A binder to this site on 4a-hydroxytetrahydrobiopterin dehydratase, from a Flavobacteriaceae bacterium, has to cover greasy side chains without stranding the charges among them. The target's L32, F33, L34, L96 and I97 lie close to the acids E18, E30, D35, E38 and E94, and the chain shown ends in a lysine and an isoleucine.

Target sequence: MTLYTSNTYAIALEEAAEHWHWLNGALNAEFLFLDFKEAFAFMQQVANLAENHQHHPDWQNIYNKVQIRLHTHDQKAVTDLDIELAKSISALYEKLISAKI

The starting binder is a nanobody, numbered sequentially along its chain rather than by an antibody scheme.

Starting sequence: QVQLQESGGGLVQAGGSLRLSCAASGNIYGVLGTGWYRQAPGKEREFVAGISIFGSIKYADSVKGRFTISRDNAKNTVYLQMNSLKPEDTAVYYCAVIKVASRRELELYEYWGQGTQVTVSS

In silico complex, binder last:
Amino acid sequence: MTLYTSNTYAIALEEAAEHWHWLNGALNAEFLFLDFKEAFAFMQQVANLAENHQHHPDWQNIYNKVQIRLHTHDQKAVTDLDIELAKSISALYEKLISAKI
Amino acid sequence: QVQLQESGGGLVQAGGSLRLSCAASGNIYGVLGTGWYRQAPGKEREFVAGISIFGSIKYADSVKGRFTISRDNAKNTVYLQMNSLKPEDTAVYYCAVIKVASRRELELYEYWGQGTQVTVSS
């Protein structure tokens, strides 16, 4: 299991690094939607990804905003589990908002 | 940034139909929803119909059952099919999108087309 640092996380994330930043030993992202129902629909899809990965976020929803924090509790670090889930979440988001009107 | 061009407006008799198109070009990244609005002379602009990135559709009560919004992502175009038109539907119809500017942008921006005139004669 690879442990990541503030200097190594972004390379591992590849294009997903556009969405995630390092804060307090975790990967952090924020996603904005039209309203509460749209934000919650995104969260439902993220929940499916989390179940598939068997790795779950620390997250919150404030109206149209979804804030996601990823780290591995038992390692007290960012690991491959966090990187892979972050990439999946970013891919989901990009599929939703790229090249659509 | 994104540019929106409406088309399909014109003069039609009451009971007739028109299909409006909103073609998007330029930077279409981050669109969360697209909608139609209208403004009659001396009145405020009002919401007509909208479609979100999740496919959620909303209509103003005054147009429900008569108007249908749809989307063709391959053509970057949103349509408004307007049936059973009434003189009260006479207005300039505007297409608008709500989007984020970039992957790190945490604010919503509105972008509007120039509008297309719809005139329904009695």
């Amino acid at each position: 299991m690879t442990l990541y640092t503030s200097n190594t996380y972004a390379i591992a994330l590849e294009e997903a690094a556009e969405h995630w930043h390092w804060l307090n030993g975790a990967l952090n992202a924020e996603f904005l939607f039209l309203d509460f129902k749209e934000a919650f629909a995104f969260m439902q899809q993220v929940a499916n990804l989390a179940e598939n990965h068997q790795h779950h976020p620390d997250w919150q929803n404030i109206y149209n905003k979804v804030q996601i924090r990823l780290h591995t509790h038992d390692q007290k670090a960012v690991t491959d589990l966090d990187i892979e889930l972050a990439k999946s979440i970013s891919a989901l988001y990009e599929k939703l908002i790229s090249a659509k009107i | 940034q994104v540019q929106l061009q409406e088309s399909g407006g014109g003069l039609v008799q009451a009971g007739g139909s028109l299909r409006l198109s909103c073609a998007a070009s330029g930077n279409i990244y981050g669109v969360l929803g697209t909608g139609w609005y209208r403004q009659a002379p001396g009145k405020e602009r009002e919401f007509v119909a909208g479609i979100s990135i999740f496919g959620s559709i909303k209509y103003a009560d005054s147009v429900k059952g008569r108007f249908t919004i749809s989307r063709d992502n391959a053509k970057n175009t949103v349509y408004l099919q307007m049936n059973s038109l009434k003189p009260e539907d006479t207005a300039v119809y505007y297409c608008a999108v709500i989007k984020v500017a970039s992957r790190r942008e945490l604010e919503l921006y509105e972008y509007w087309g120039q509008g297309t005139q719809v005139t329904v004669s009695s």

All structures and binding effects described here are computed, and none is measured. At the outset, the binder's CDR1 lies along target E94 and I97, CDR2 faces target E38, and CDR3 reaches from target L32 to H19. Framework and loop residues together surround the target's I101. Each mutant is built on and compared with the best design so far, called the parent, and every substitution is in the binder.

With T34M/L106R, the binder is predicted to hold the target more loosely. In CDR3, R106 keeps the leucine's contact with target E30 and adds hydrogen bonds to the backbone of target H19 and E30. In CDR1, M34 still meets target I101, but the binder's R71 and V78 lose hold of that residue. The longer methionine may displace I101, at a cost the new bonds do not repay.

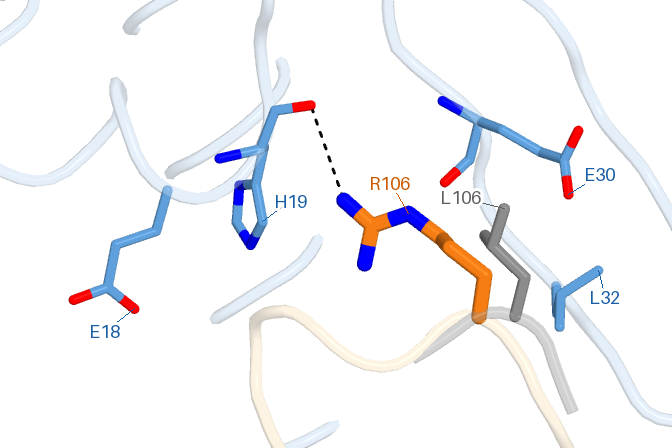
L106R beside target H19 and E30, with the old side chain in gray, the new one in orange and target residues in blue. Throughout, dashed lines are the polar contacts of just the one model drawn; the text counts only contacts that most of the models share.

G30S/F54R brings a steep decline in predicted affinity, and no reliable placement on the target emerges. The parent's G30 makes a backbone hydrogen bond with target I97, while F54 in CDR2 nestles among target F33, E38, A41, F42 and L96. Arginine plausibly suits that mostly nonpolar hollow poorly despite the nearby acid, though serine could also crowd the backbone bond.

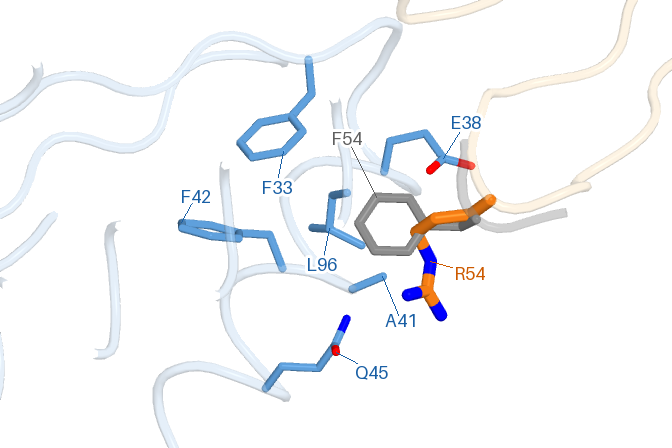
F54R with target F33, E38, A41, F42 and L96.

As a binder, T34N/R104W is expected to be far inferior to the parent. N34 stays against target I101, and W104 in CDR3 finds no lasting partner where arginine grazed target A17 and E18. The binder even gains contacts, including a salt bridge from R103 to target E18. The contacts do not explain so large a loss.

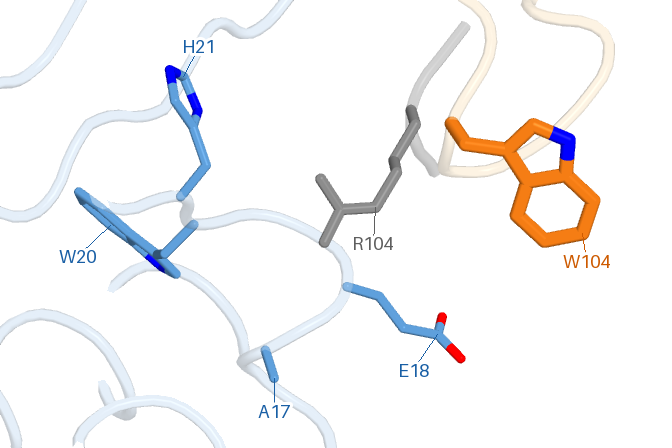
R104W near target A17, E18 and H21.

Carrying S56H/R103H, the binder is modelled to engage the target much less readily, and its position becomes uncertain. S56 in CDR2 only brushes target E38, but R103 in CDR3 lies against target E18 and H19 and forms a salt bridge with target E94. Histidine is shorter and mostly neutral, so it probably cannot do that job, although H56 may share the blame.

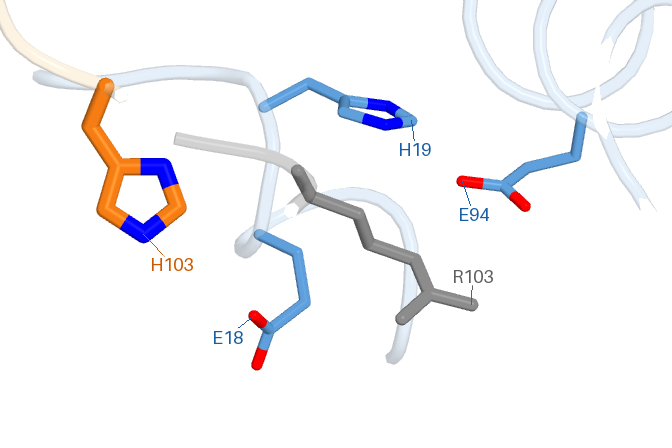
R103H, laid onto the parent's pose, with target E18, H19 and E94.

Against the parent, I28L/S56L is predicted to be a poorer binder. Position 28 in CDR1 shifts its contact from target A99 to K100, and L56 remains as marginal to target E38 as serine was. A leucine beside a carboxylate offers no hydrogen bond, which may matter, but these small shifts identify no clear cause.

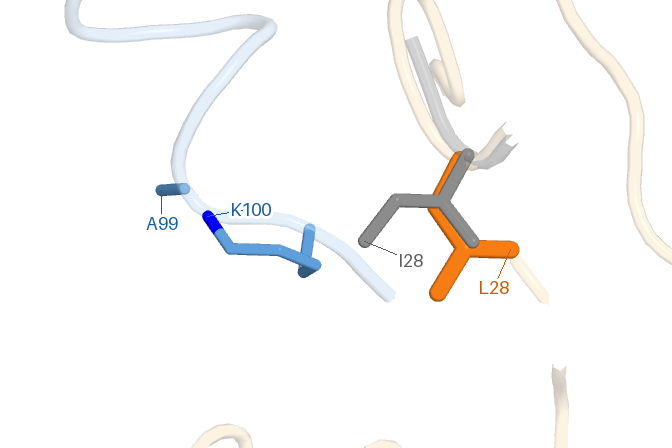
I28L beside target A99 and K100.

For G33S/R103Y, the model expects binding to fall sharply and gives no dependable pose. The parent's G33 in CDR1 only skims target L34, though it may have little room for a side chain. Tyrosine, like histidine, cannot supply R103's salt bridge to target E94, but again the arginine is not changed alone.

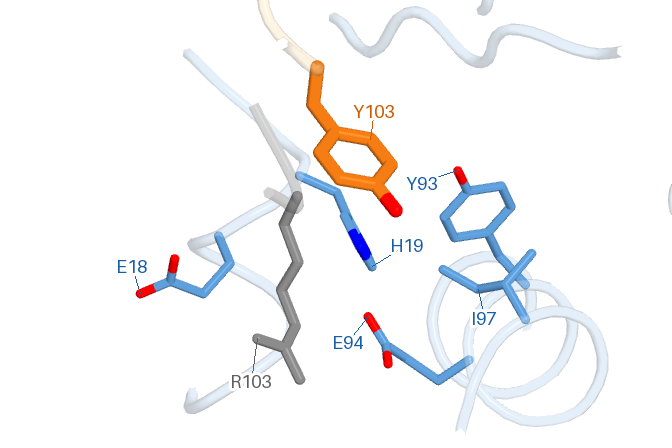
R103Y, laid onto the parent's pose, with target E18, H19 and E94.

L32F on its own is predicted to loosen binding greatly. The CDR1 leucine rests on target F33 and L34. Phenylalanine keeps both and extends to target L32 and I97, while the binder's R103 loses its packing against target E94. The ring touches more of the target, yet its shape presumably fits worse and disturbs the neighbouring loop.

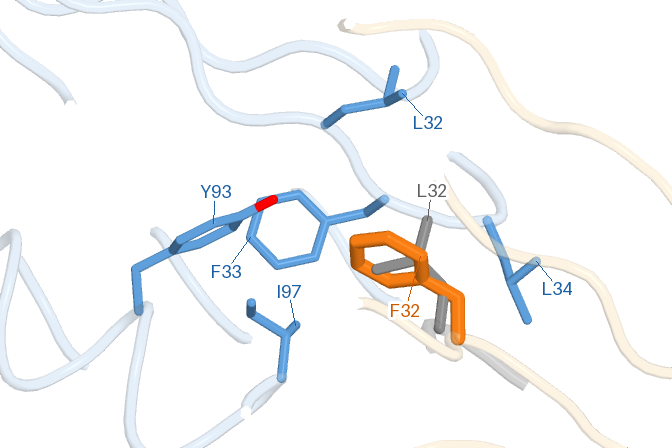
Binder L32F among target L32, F33, L34 and I97.

V100N/L108R, both in CDR3, gives a decline in computed affinity. Where valine only grazed target L32 and Y93, N100 hydrogen-bonds to the backbone of the first and to the second. R108 retains the leucine's contact with target L32 and bonds to the backbone of target L34. Stripping water from polar groups on this greasy patch may cost more than the bonds return.

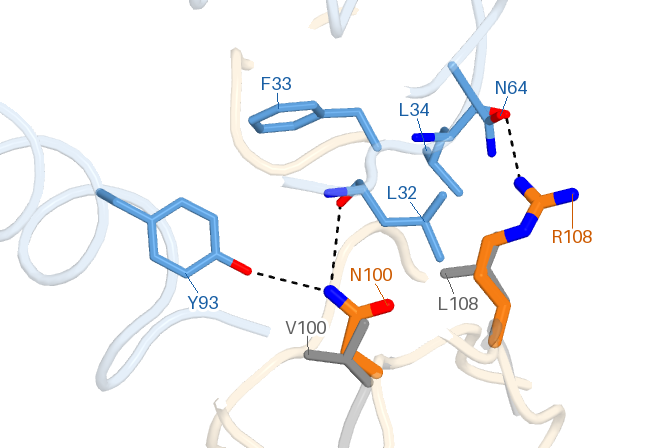
V100N/L108R with target L32, L34 and Y93.

Y29L/E107F is expected to bind far worse than the parent, with no trustworthy arrangement of the complex. Y29 in CDR1 lies against target E94 and I97 and hydrogen-bonds to the glutamate, whereas E107 in CDR3 hardly reaches target L32. Losing the tyrosine's ring and hydroxyl is the likelier cause, though the pair is not separated.

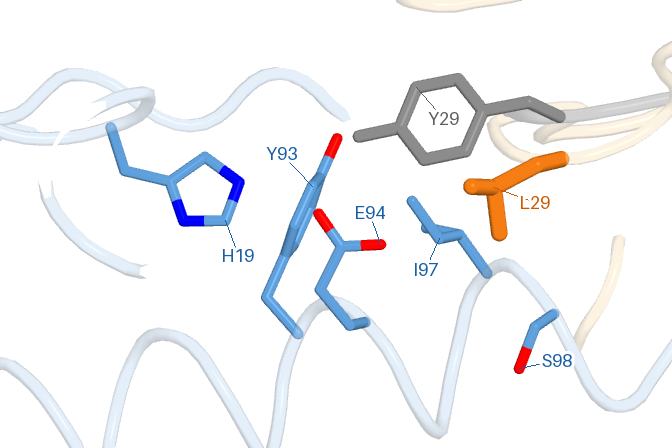
Y29L beside target E94 and I97.

With I53V, the binder is predicted to engage the target more readily. The CDR2 isoleucine only skirted target F33, E38, L96, I97 and K100, while valine settles against target L96 and I97. The binder's T34 also gains a hydrogen bond to the backbone of target I101. Removing one carbon apparently lets the surfaces seat more closely, and this mutant becomes the parent.

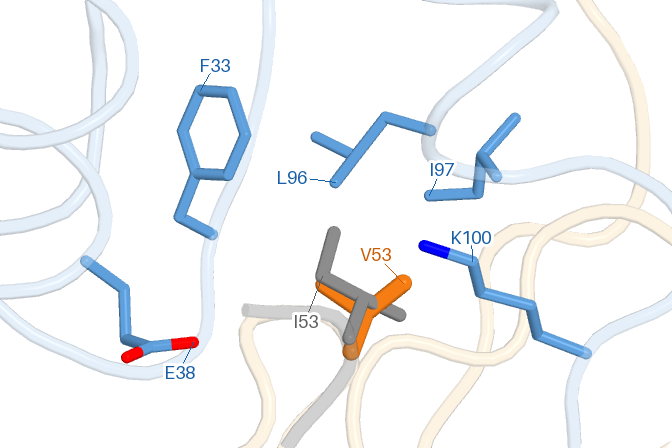
I53V with target E38, L96, I97 and K100.

Relative to this new parent, G30N/G33Q is predicted to be a much poorer binder. N30 touches target I97 but lacks the glycine's backbone hydrogen bond, and Q33 presses against target L34. The binder's Y29 slips from target I97 to S98, V53 leaves target L96, and F54 leaves target F42. Side chains in place of these glycines seem to wedge the surfaces apart, a reading consistent with the earlier serine mutants.

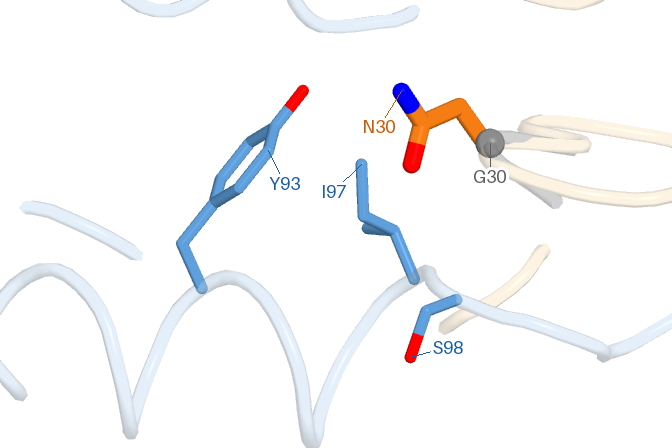
G30N near target Y93, I97 and S98.

For S52D/Y109P, modelled binding drops steeply and the binder has no well-defined position. S52 in CDR2 hydrogen-bonds to target E38, so aspartate would set one negative charge against another. Y109 in CDR3 has no regular target contact, but proline there could distort the loop. Either effect might account for the loss.

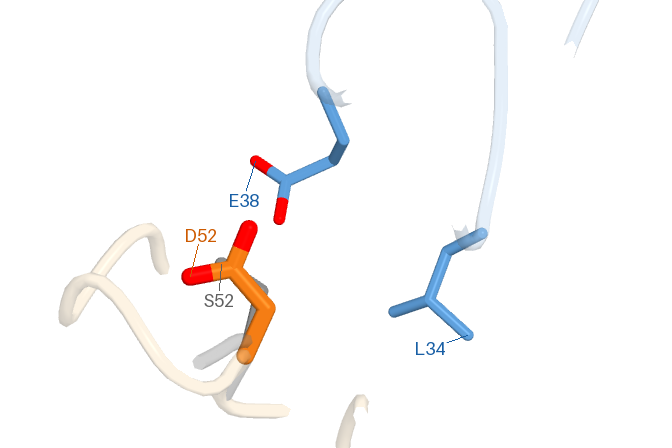
S52D, laid onto the parent's pose, with target L34 and E38.

S52G alone is predicted to bind the target more loosely. Glycine gives up the serine's hydrogen bond and only brushes target L34 and E38, while the backbone of binder V53 and F54 bonds to E38 instead. The binder's L32 picks up target L32, and R103 loses target H19. In this parent the exchange is evidently unfavorable, so serine stays.

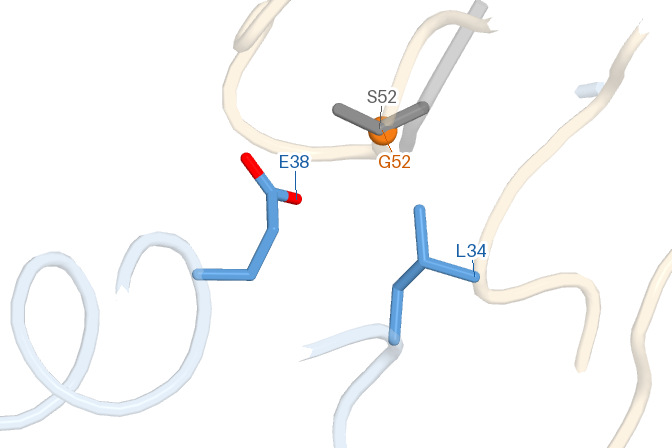
S52G beside target L34 and E38.

Predicted affinity also declines with V31I/L32I, both in CDR1. I31 meets target I101 as valine did, and I32 meets target F33 and L34 as leucine did. The unchanged contacts offer no explanation, though extra bulk at 31 or altered branching at 32 could impair a close fit.

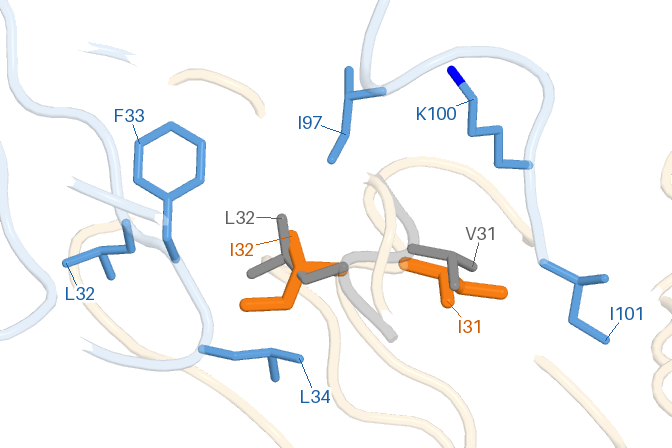
V31I/L32I with target F33, L34 and I101.

S102I/L106P, both in CDR3, is expected to be superior to the parent. S102 had no stable partner, whereas I102 reaches target E18, H19, Y93 and I97. P106 keeps target E30, adds target L32 and may stiffen the loop. The binder's R104 now lies against target H21, while R103 gives up target E18, H19 and the salt bridge to E94, so that bridge is dispensable here. New nonpolar contact plausibly outweighs these losses, and both substitutions pass into the next parent.

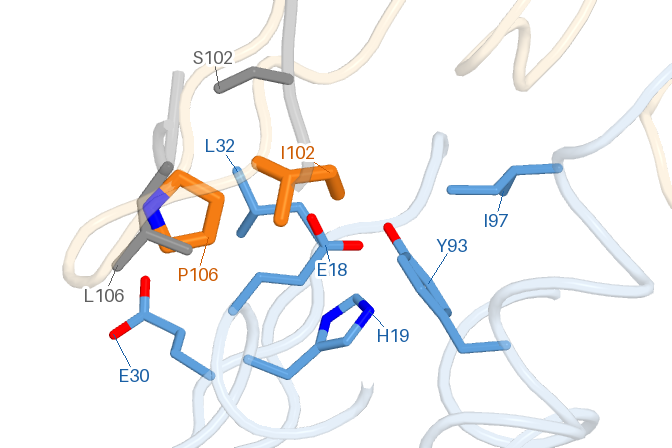
S102I/L106P with target E18, H19, E30, L32, Y93 and I97.

With S52G/E105P, the binder is modelled to engage the target more readily still. As before, G52 surrenders the serine's bond, and the backbone of binder V53 and F54 takes up target E38, this time joined by binder S56. In CDR3, P105 just grazes target E30 where glutamate had no steady contact, and I102 loses target I97. Proline may help by restraining the loop and removing a negative charge near an acidic surface. Because S52G alone was unfavorable in an earlier parent, the gain could come from E105P, the remodelled CDR3 or the combination. Both substitutions are carried forward.

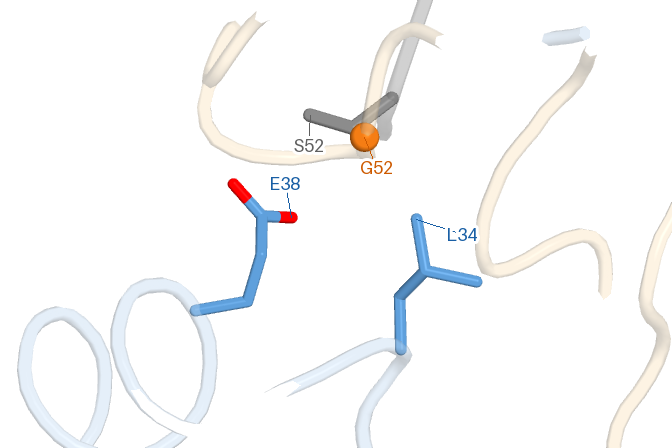
S52G with target L34 and E38.

Against that parent, V31Q/L32M is predicted to be a far weaker binder. M32 keeps the leucine's contact with target F33, but Q31 abandons target I101 and merely skims target L96 and I97. The binder's A24 and T34 also lose packing with I101, and V53 loses a backbone bond to target K100, although I102 gains target Y93. A polar side chain at 31 probably unsettles the pocket holding the target's tail.

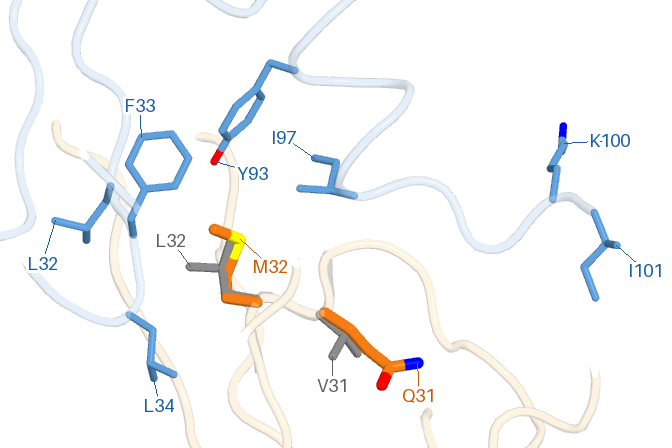
V31Q/L32M with target F33, I97, K100 and I101.

For Y29S/L32Y, the model expects a large fall in binding and cannot place the binder with confidence. Serine is probably too short to replace Y29 against target E94 and I97. Tyrosine at 32 puts a ring beside target F33, where phenylalanine already fared badly, so both substitutions are suspect.

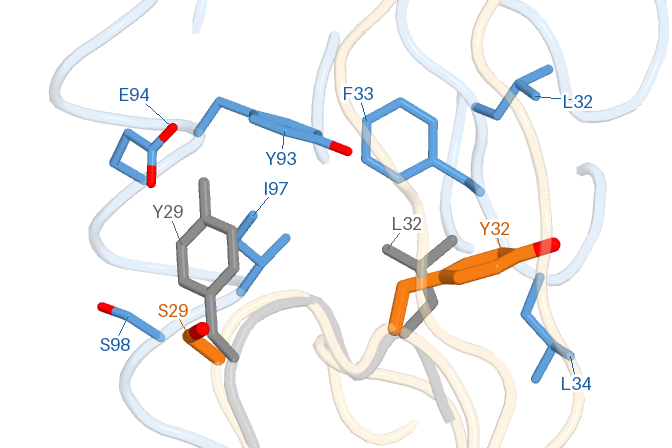
Y29S/L32Y with target F33, E94 and I97.

The best design overall is therefore S52G/I53V/S102I/E105P/L106P. It is predicted to bind far better than the starting nanobody, and its modelled interface is a confident one.

Final sequence: QVQLQESGGGLVQAGGSLRLSCAASGNIYGVLGTGWYRQAPGKEREFVAGIGVFGSIKYADSVKGRFTISRDNAKNTVYLQMNSLKPEDTAVYYCAVIKVAIRRPPELYEYWGQGTQVTVSS

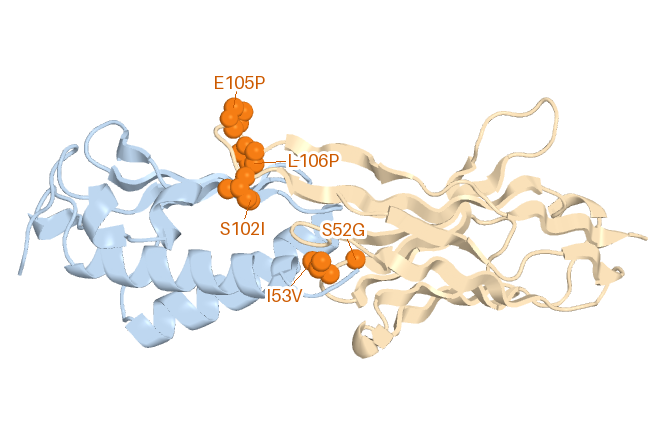
The whole final complex, with the target in pale blue, the binder in pale orange and the side chains that differ from the start as orange spheres.

The predictions favor a binder that encloses the target's I101, here with A24, V31, T34, V78 and V97, while T34 and R71 hydrogen-bond to its backbone. In CDR1 they favor tyrosine at 29 for target E94 and I97, glycine at 30 and 33, and leucine at 32 against target F33. In CDR2 they favor valine over isoleucine at 53 and retain F54 in the hollow by target F42 and L96. Target E38 is served by neutral hydrogen-bond donors from this loop, and target D35 by the binder's K58. In CDR3 they favor isoleucine at 102 against target E18 and H19, prolines at 105 and 106, and nonpolar V100 and L108 over target Y93 and L32. Many of these preferences come from paired substitutions, so individual contributions remain uncertain.

The same predictions argue against aromatic rings at binder position 32, larger or more polar residues around target I101, and an acid facing target E38. They also give reason to keep R103, whose replacement appears only in poorly scoring pairs. Extra contacts and hydrogen bonds do not by themselves bring a predicted gain on this target, which appears to reward compact, well-fitted nonpolar side chains and a backbone free to approach closely.